Designing a minibinder against Lipoprotein

The target, Lipoprotein: MRNFLIILSILLSSCNPLAKNEKENFKDMALKNLTYSHMDGMSGDIFKFNLETTDDLKNFYQNGNYKYSHFKCDNIKNYLIVGAISVEGEKLKNGKYTLSGYFKVCEDESMNVCIAKNQLEKLLTSNMSCRVVFGGLLQSSKVVVDSILVSKEAIRKSNFQ

The starting binder: SFSYPFNEIYKFFKKEMDKALKKLSYKEALKKVLKKVKKEFKLSEKDLREIKNHLIILYYVFN

Predicted starting complex, target first:
């Protein structure tokens, strides 16, 4: 009888539909190779980067049946950080994964009006804290990596490349 | 923020762009491939406008 109640409690816990989405925090994530690019016909600059990690984010994405992967940061005044990463990254010989990503700093999600790299440097008063968010059409979004640092130093150095 | 199945759409977009660029200019390839994306994923014109720049930029960054 006691063992039956323990088993039932375990089963009820696994069938709890009201459980909140838990933050998945993969801690071994580094942003590398931050550079600026300008693309003719687009407003503002594109901030390109790589994410390097020992974690298999591609496998986690596929197993969770996610449909999109966003790169988000805290807003800067009235500007949005609009970005994404590709989970179709490469596994390197050293066992790390590298994923390509970008962000722009824009007034709107469709990137109609965006700022240049020198404007961002002037606006940036502190380091940016950024995150990777997975989600789907009928799924709650999930923060899978947070506390990704985009420093004032990295932004400034990118201006001289 | 948008909630389309963007990574699946991008995977298809990249595959079709890589093929189209073998024979067409970038401008011609992009026009052709965006039509294929719209059809393949049954996107409205509004849907396509919302994701177009994201597809273009990620392709630029990745390649």
């Amino acid at each position: 009888m006691r063992n039956f109640l323990i088993i039932l409690s375990i089963l009820l816990s696994s069938c709890n539909p009201l459980a909140k989405n838990e933050k998945e925090n993969f801690k071994d994530m580094a942003l590398k190779n931050l550079t600026y690019s300008h693309m003719d016909g687009m407003s503002g600059d594109i901030f390109k980067f790589n994410l390097e990690t020992t974690d298999d984010l591609k496998n986690f994405y596929q197993n969770g049946n996610y449909k999109y992967s966003h790169f988000k940061c805290d807003n800067i005044k009235n500007y949005l950080i609009v970005g994404a990463i590709s989970v179709e990254g490469e596994k390197l010989k050293n066992g790390k994964y590298t994923l390509s990503g970008y962000f722009k700093v824009c007034e709107d999600e469709s990137m109609n009006v965006c700022i240049a790299k020198n404007q961002l440097e002037k606006l940036l008063t502190s380091n940016m804290s950024c995150r990777v968010v997975f989600g789907g059409l009928l799924q709650s979004s999930k923060v899978v990596v947070d506390s990704i640092l985009v420093s004032k130093e990295a932004i400034r150095k990118s201006n001289f490349q | 923020s948008f909630s389309y199945p963007f990574n699946e759409i991008y995977k298809f977009f990249k595959k079709e762009m890589d093929k189209a660029l073998k024979k067409l200019s970038y401008k011609e390839a992009l026009k052709k491939v965006l039509k294929k994306v719209k059809k393949e994923f049954k996107l409205s014109e509004k849907d396509l406008r919302e994701i177009k720049n994201h597809l273009i930029i990620l392709y630029y960054v990745f390649n």

All structures and binding effects described here were computed, not measured.

1. Glutamine in place of binder Ser1, if tested, should come out level with the starting design, the first incumbent. Neither version could be placed reliably on the target, so this loop position offered no contacts to compare, and the change was dropped.

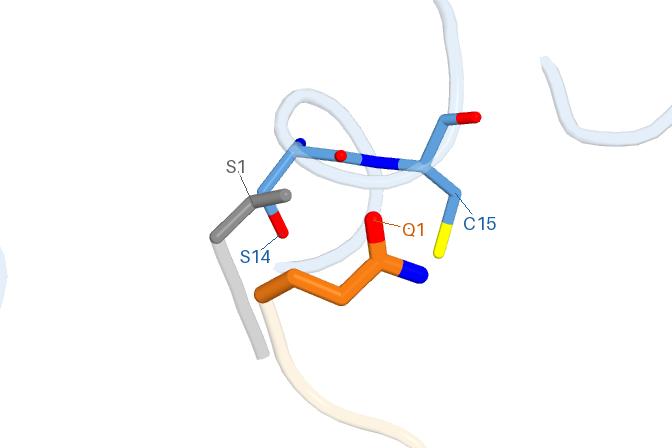
Glutamine (orange) in place of Ser1 (gray), with target Ser14 and Cys15 (blue) and the old binder overlaid on the new pose. The close-ups each come from a single predicted structure, whose polar contacts are dashed; a bond that most other predictions lack is treated as absent in the text.

2. Putting alanine in place of Ser3, in the same binder loop, was predicted to leave binding no different. The serine's placement had been uncertain, and the alanine found no consistent partner on the target. Serine stayed.

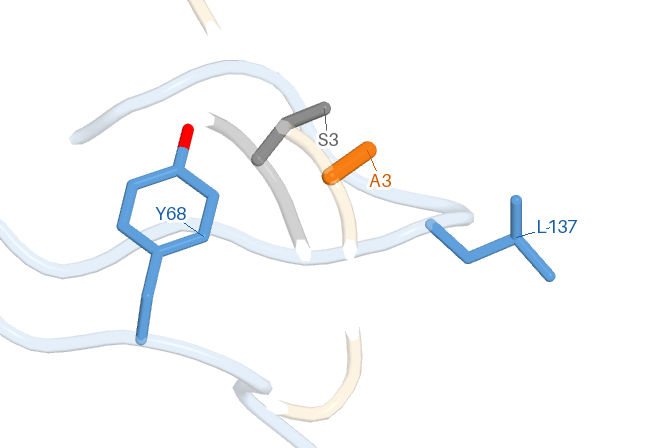
Alanine in place of Ser3, with target Tyr68 and Leu137.

3. For the variant with phenylalanine in place of Ser3, modelled binding was about the same. Even with a large aromatic ring here, the binder settled into no reliable position, and the starting design remained the incumbent.

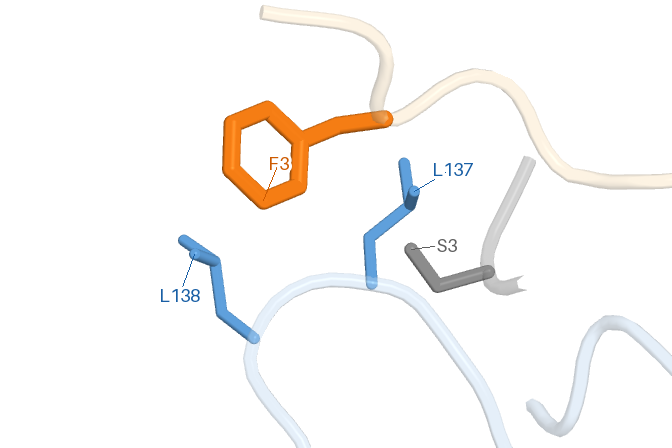
Phenylalanine in place of Ser3, with target Leu137 and Leu138 and the old binder overlaid on the new pose.

4. Given aspartate in place of Asn7, in the binder's first helix, the variant was expected to surpass the incumbent. Where placement had been uncertain, Asp7 now hydrogen-bonded to target Tyr61, lay against Tyr61 and Lys67, and made a backbone-to-backbone hydrogen bond with Lys67. Its negative charge may have suited the neighbouring lysine. This variant became the incumbent.

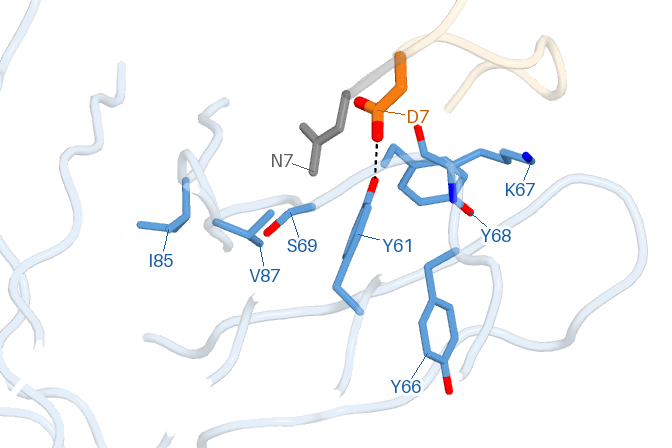
Aspartate in place of Asn7, with target residues including Tyr61, Tyr66, Lys67 and Tyr68.

5. Phenylalanine in place of His54, in the binder's third helix, probably impaired binding, according to the prediction. Histidine had hydrogen-bonded to the backbone of target Glu109 and rested against Met111. A phenyl ring cannot make that bond, which may explain why the variant had no dependable binding arrangement. Histidine was kept.

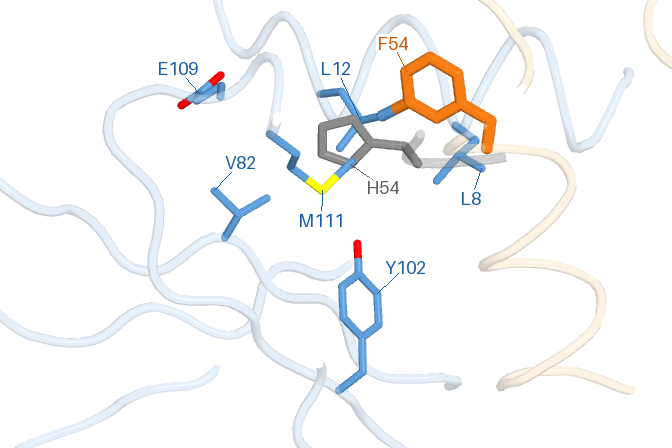
Phenylalanine in place of His54, with target residues including Tyr102, Glu109 and Met111.

6. Phenylalanine in place of Leu58, also in the third helix, should finish far ahead of the incumbent if tested. Leucine had leaned on target Tyr102; the new ring met Ala84 and Ser86, while binder Phe62 took up contact with Tyr102. Better coverage of this patch apparently outweighed losing binder Ile56's contact with target Met39 and the hydrogen bonds from binder Asn53 and Tyr60 to target Asn112 and Ser37. The change was carried forward.

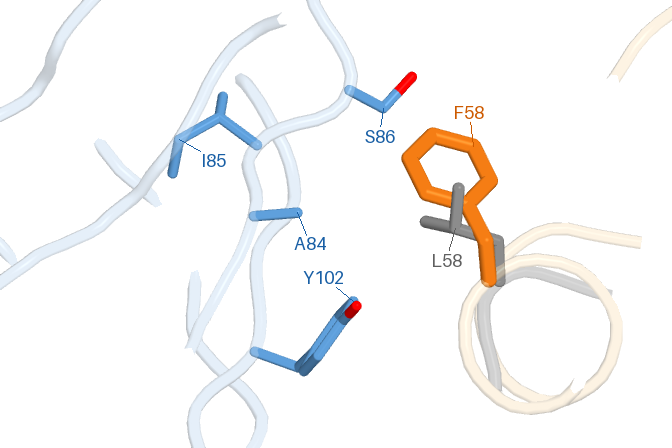
Phenylalanine in place of Leu58, with target Ala84, Ile85, Ser86 and Tyr102.

7. Introducing isoleucine in place of Val61, in the third helix, was predicted to make binding much weaker. Both residues sat against Lys48 and Tyr102 on the target's strands, and binder Phe58 gained contact with Tyr102. The contacts alone did not explain so large a loss. Valine stayed.

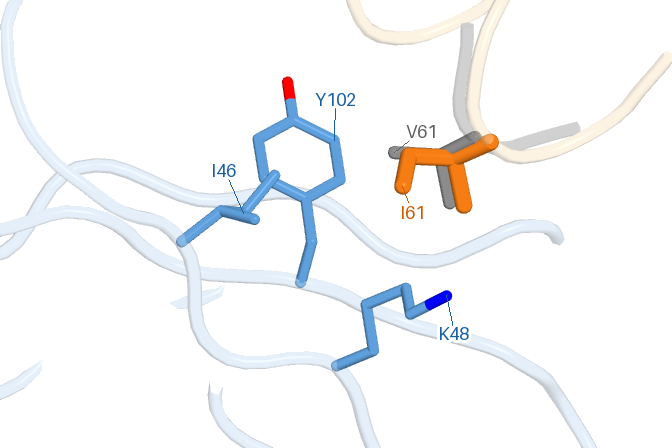
Isoleucine in place of Val61, with target Ile46, Lys48 and Tyr102.

8. For the variant with arginine in place of Phe58, computed binding was worse. The ring's contacts with target Ala84 and Ser86 gave way to glancing ones with those residues, Ile85 and Tyr102. Although binder Ile57 gained contact with target Met39 and Ile46, a flexible, charged chain seemed a poor substitute for the ring, which was retained.

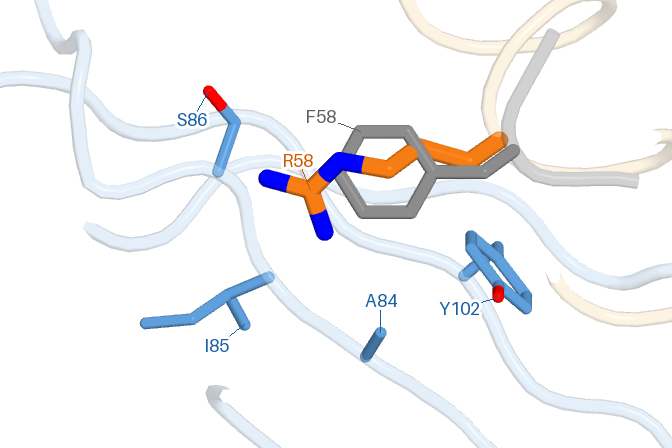
Arginine in place of Phe58, with target Ala84, Ile85, Ser86 and Tyr102.

9. Given tyrosine in place of Val61, the variant was expected to fall far short of the incumbent. Tyrosine kept target Lys48 but exchanged Tyr102 for Met39 and Ile46. Binder His54 switched its hydrogen bond from target Glu109 to Tyr102, and binder Asp7 and Ile57 lost packing against Lys67 and Lys104, respectively. The bulky ring may have displaced the helix, and it was not kept.

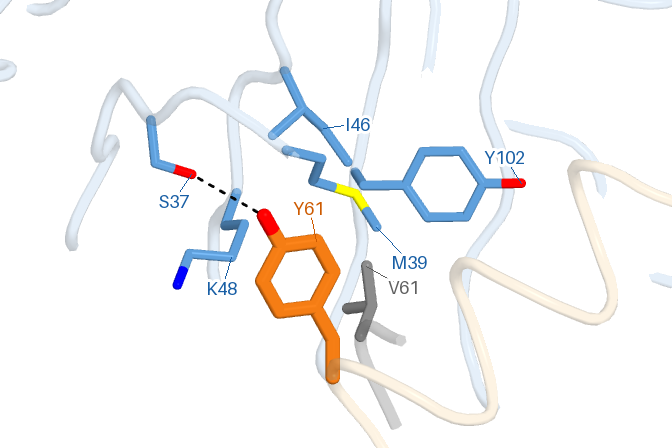
Tyrosine in place of Val61, with target Ser37, Met39, Ile46, Lys48 and Tyr102.

10. Methionine in place of Val61 was predicted to impair binding severely. It preserved valine's contacts with target Lys48 and Tyr102, but binder Phe62 left target Gly101 and Tyr102, and binder Ile57 left Lys104. Isoleucine, tyrosine and methionine are all larger than valine, which suggested a site with little spare room. The incumbent stood.

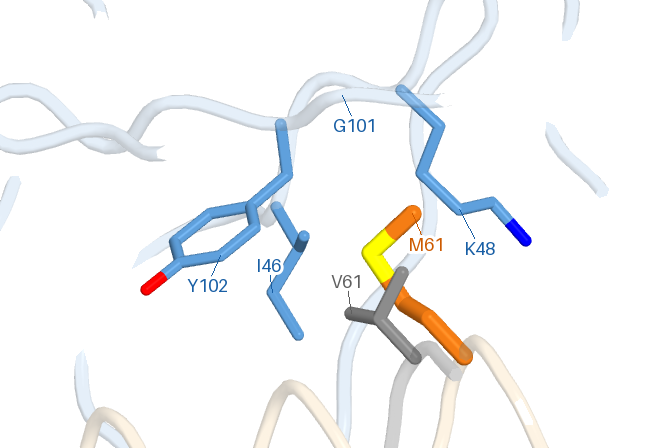
Methionine in place of Val61, with target Ile46, Lys48, Gly101 and Tyr102.

11. If tested, proline in place of Ser3 should come out ahead of the incumbent. Either residue only grazed target Leu137, but elsewhere binder Tyr26 and Ile56 gained contact with target Met39, and binder Tyr60 with Ile46, while binder Phe2 lost a backbone hydrogen bond to target Tyr68. Proline may have acted indirectly by stiffening the loop, although alanine and phenylalanine, tried on the starting design, were imperfect comparisons. This variant became the incumbent.

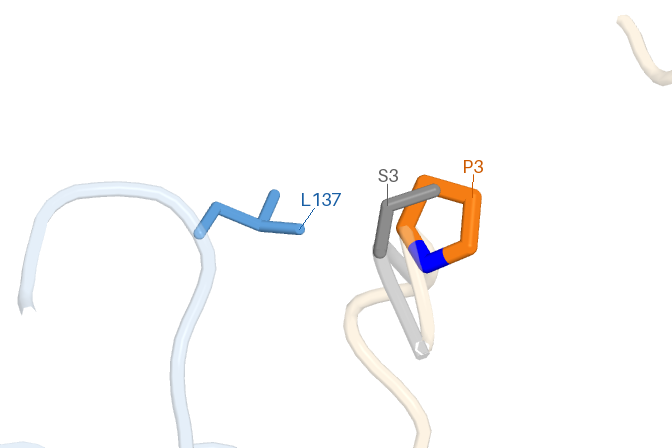
Proline in place of Ser3, with target Leu137.

12. Adding aspartate in place of Pro5, in the same loop, was expected to leave binding no different. Proline had rested on target Leu137, whereas aspartate lay against Lys67 and formed a salt bridge with it. Binder Glu8 lost its own bridge to that lysine, so one charge pair seemingly just replaced another. Proline stayed.

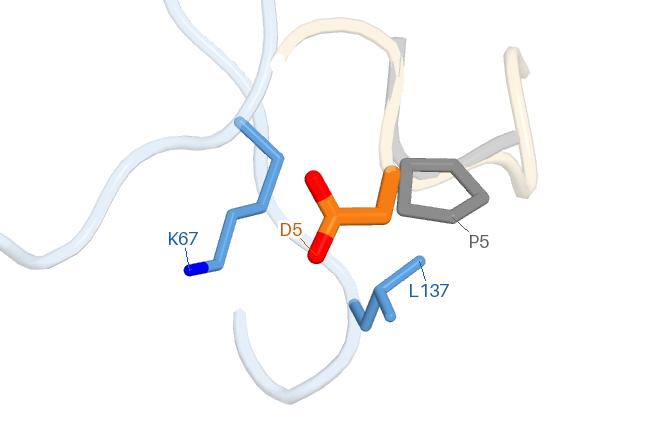
Aspartate in place of Pro5, with target Lys67 and Leu137.

13. For the variant with isoleucine in place of Asn53, in the third helix, modelled binding was far worse. Both side chains touched target Met42 and Met111, but only asparagine hydrogen-bonded to the backbone of Ser110 and Met111. Nonpolar contact apparently could not replace the amide's hold on this target loop, and the change was discarded.

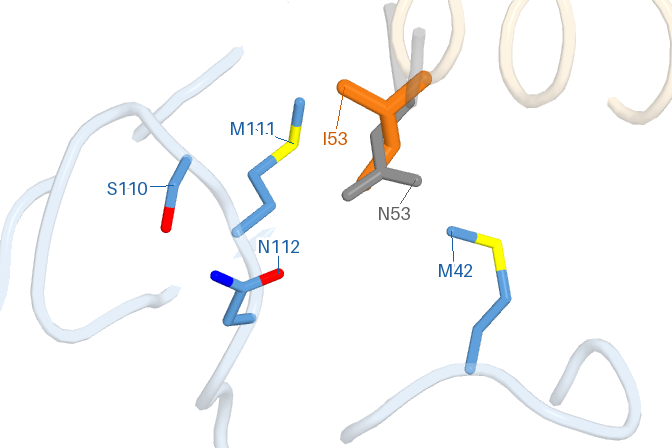
Isoleucine in place of Asn53, with target Met42, Ser110, Met111 and Asn112.

14. Given methionine in place of His54, the variant was expected to fall short of the incumbent. Contact with target Met111 survived, but the hydrogen bond to Glu109 did not, and a new backbone bond from binder Glu50 to target Ser110 seemed not to compensate. As with phenylalanine, the result pointed to a need for histidine's polar ring, which was kept.

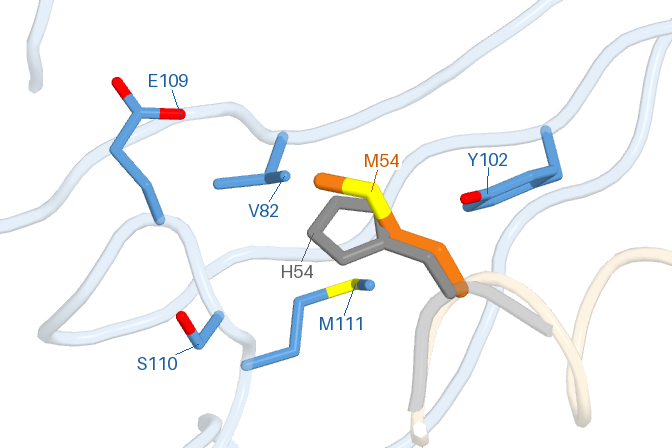
Methionine in place of His54, with target residues including Glu109, Ser110 and Met111.

15. Arginine in place of Ile57, in the third helix, was predicted to impair binding greatly. Isoleucine had nestled among target Met42, Ile46, Tyr102, Lys104 and Met111. Arginine reached Met39 and hydrogen-bonded to the Met111 backbone but lost Ile46 and Lys104, while binder Asn53 lost its bond to target Ser110. A positive charge probably fitted badly in a largely nonpolar site beside a lysine. Isoleucine stayed.

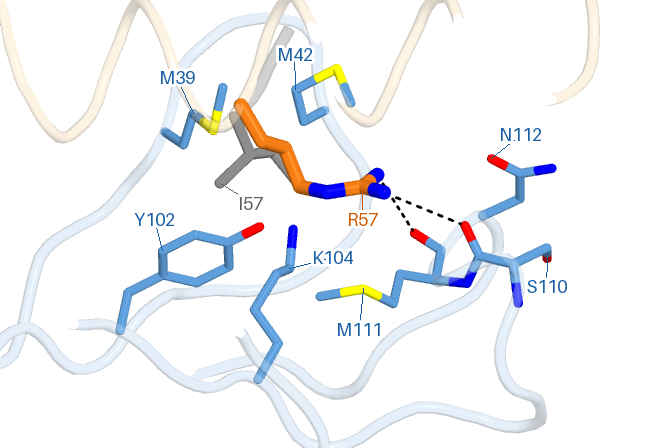
Arginine in place of Ile57, with target residues including Met39, Met42, Tyr102, Lys104 and Met111.

16. Leucine in place of Phe2, in the binder's opening loop, should come out behind the incumbent if tested. Phenylalanine had lain against target Tyr68 and His70, whereas leucine held no lasting contact, perhaps because it lacked the reach and flat face to meet those rings. The change was dropped.

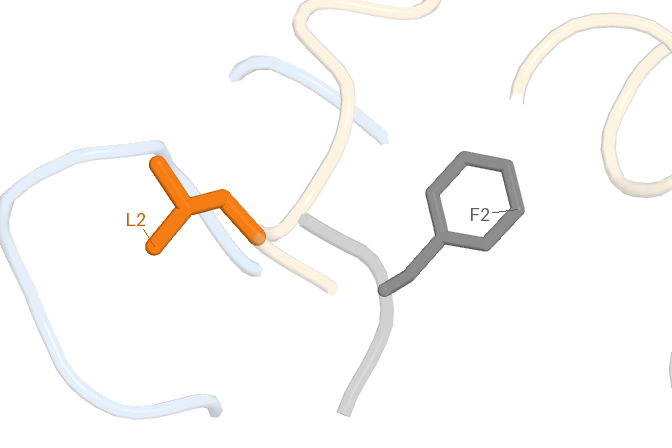
Leucine in place of Phe2, with the old binder overlaid on the new pose and no target residue near enough to draw.

The best design combined proline in place of Ser3, aspartate in place of Asn7 and phenylalanine in place of Leu58. It was predicted to bind far better than the start, with a confidently modelled interface.

Its sequence: SFPYPFDEIYKFFKKEMDKALKKLSYKEALKKVLKKVKKEFKLSEKDLREIKNHLIIFYYVFN

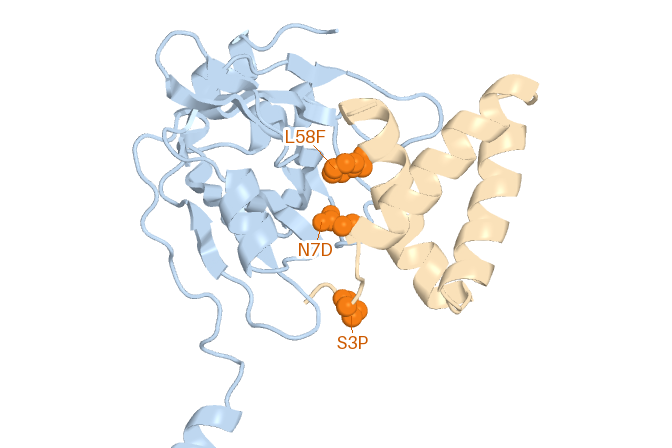
The final complex, with the target pale blue, the binder pale orange and the changed side chains Pro3, Asp7 and Phe58 as orange spheres.

Against this target, the predictions favored a binder with two gripping regions. In the third helix, they favored hydrogen-bonding Asn53 and His54 against the target backbone from Glu109 to Met111, nonpolar Ile57 among the target's methionines and Tyr102, aromatic Phe58 at target Ala84, and compact Val61 against target Lys48 and Tyr102. Binder Tyr60 and Phe62 added contacts but were never varied. Near the amino terminus, they favored aromatic Phe2 against target Tyr68 and His70, rigid Pro3, and acidic Asp7 beside target Tyr61 and Lys67. They argued against nonpolar replacements at binder positions 53 and 54, arginine at 57 or 58, leucine at 2, and side chains larger than valine at 61.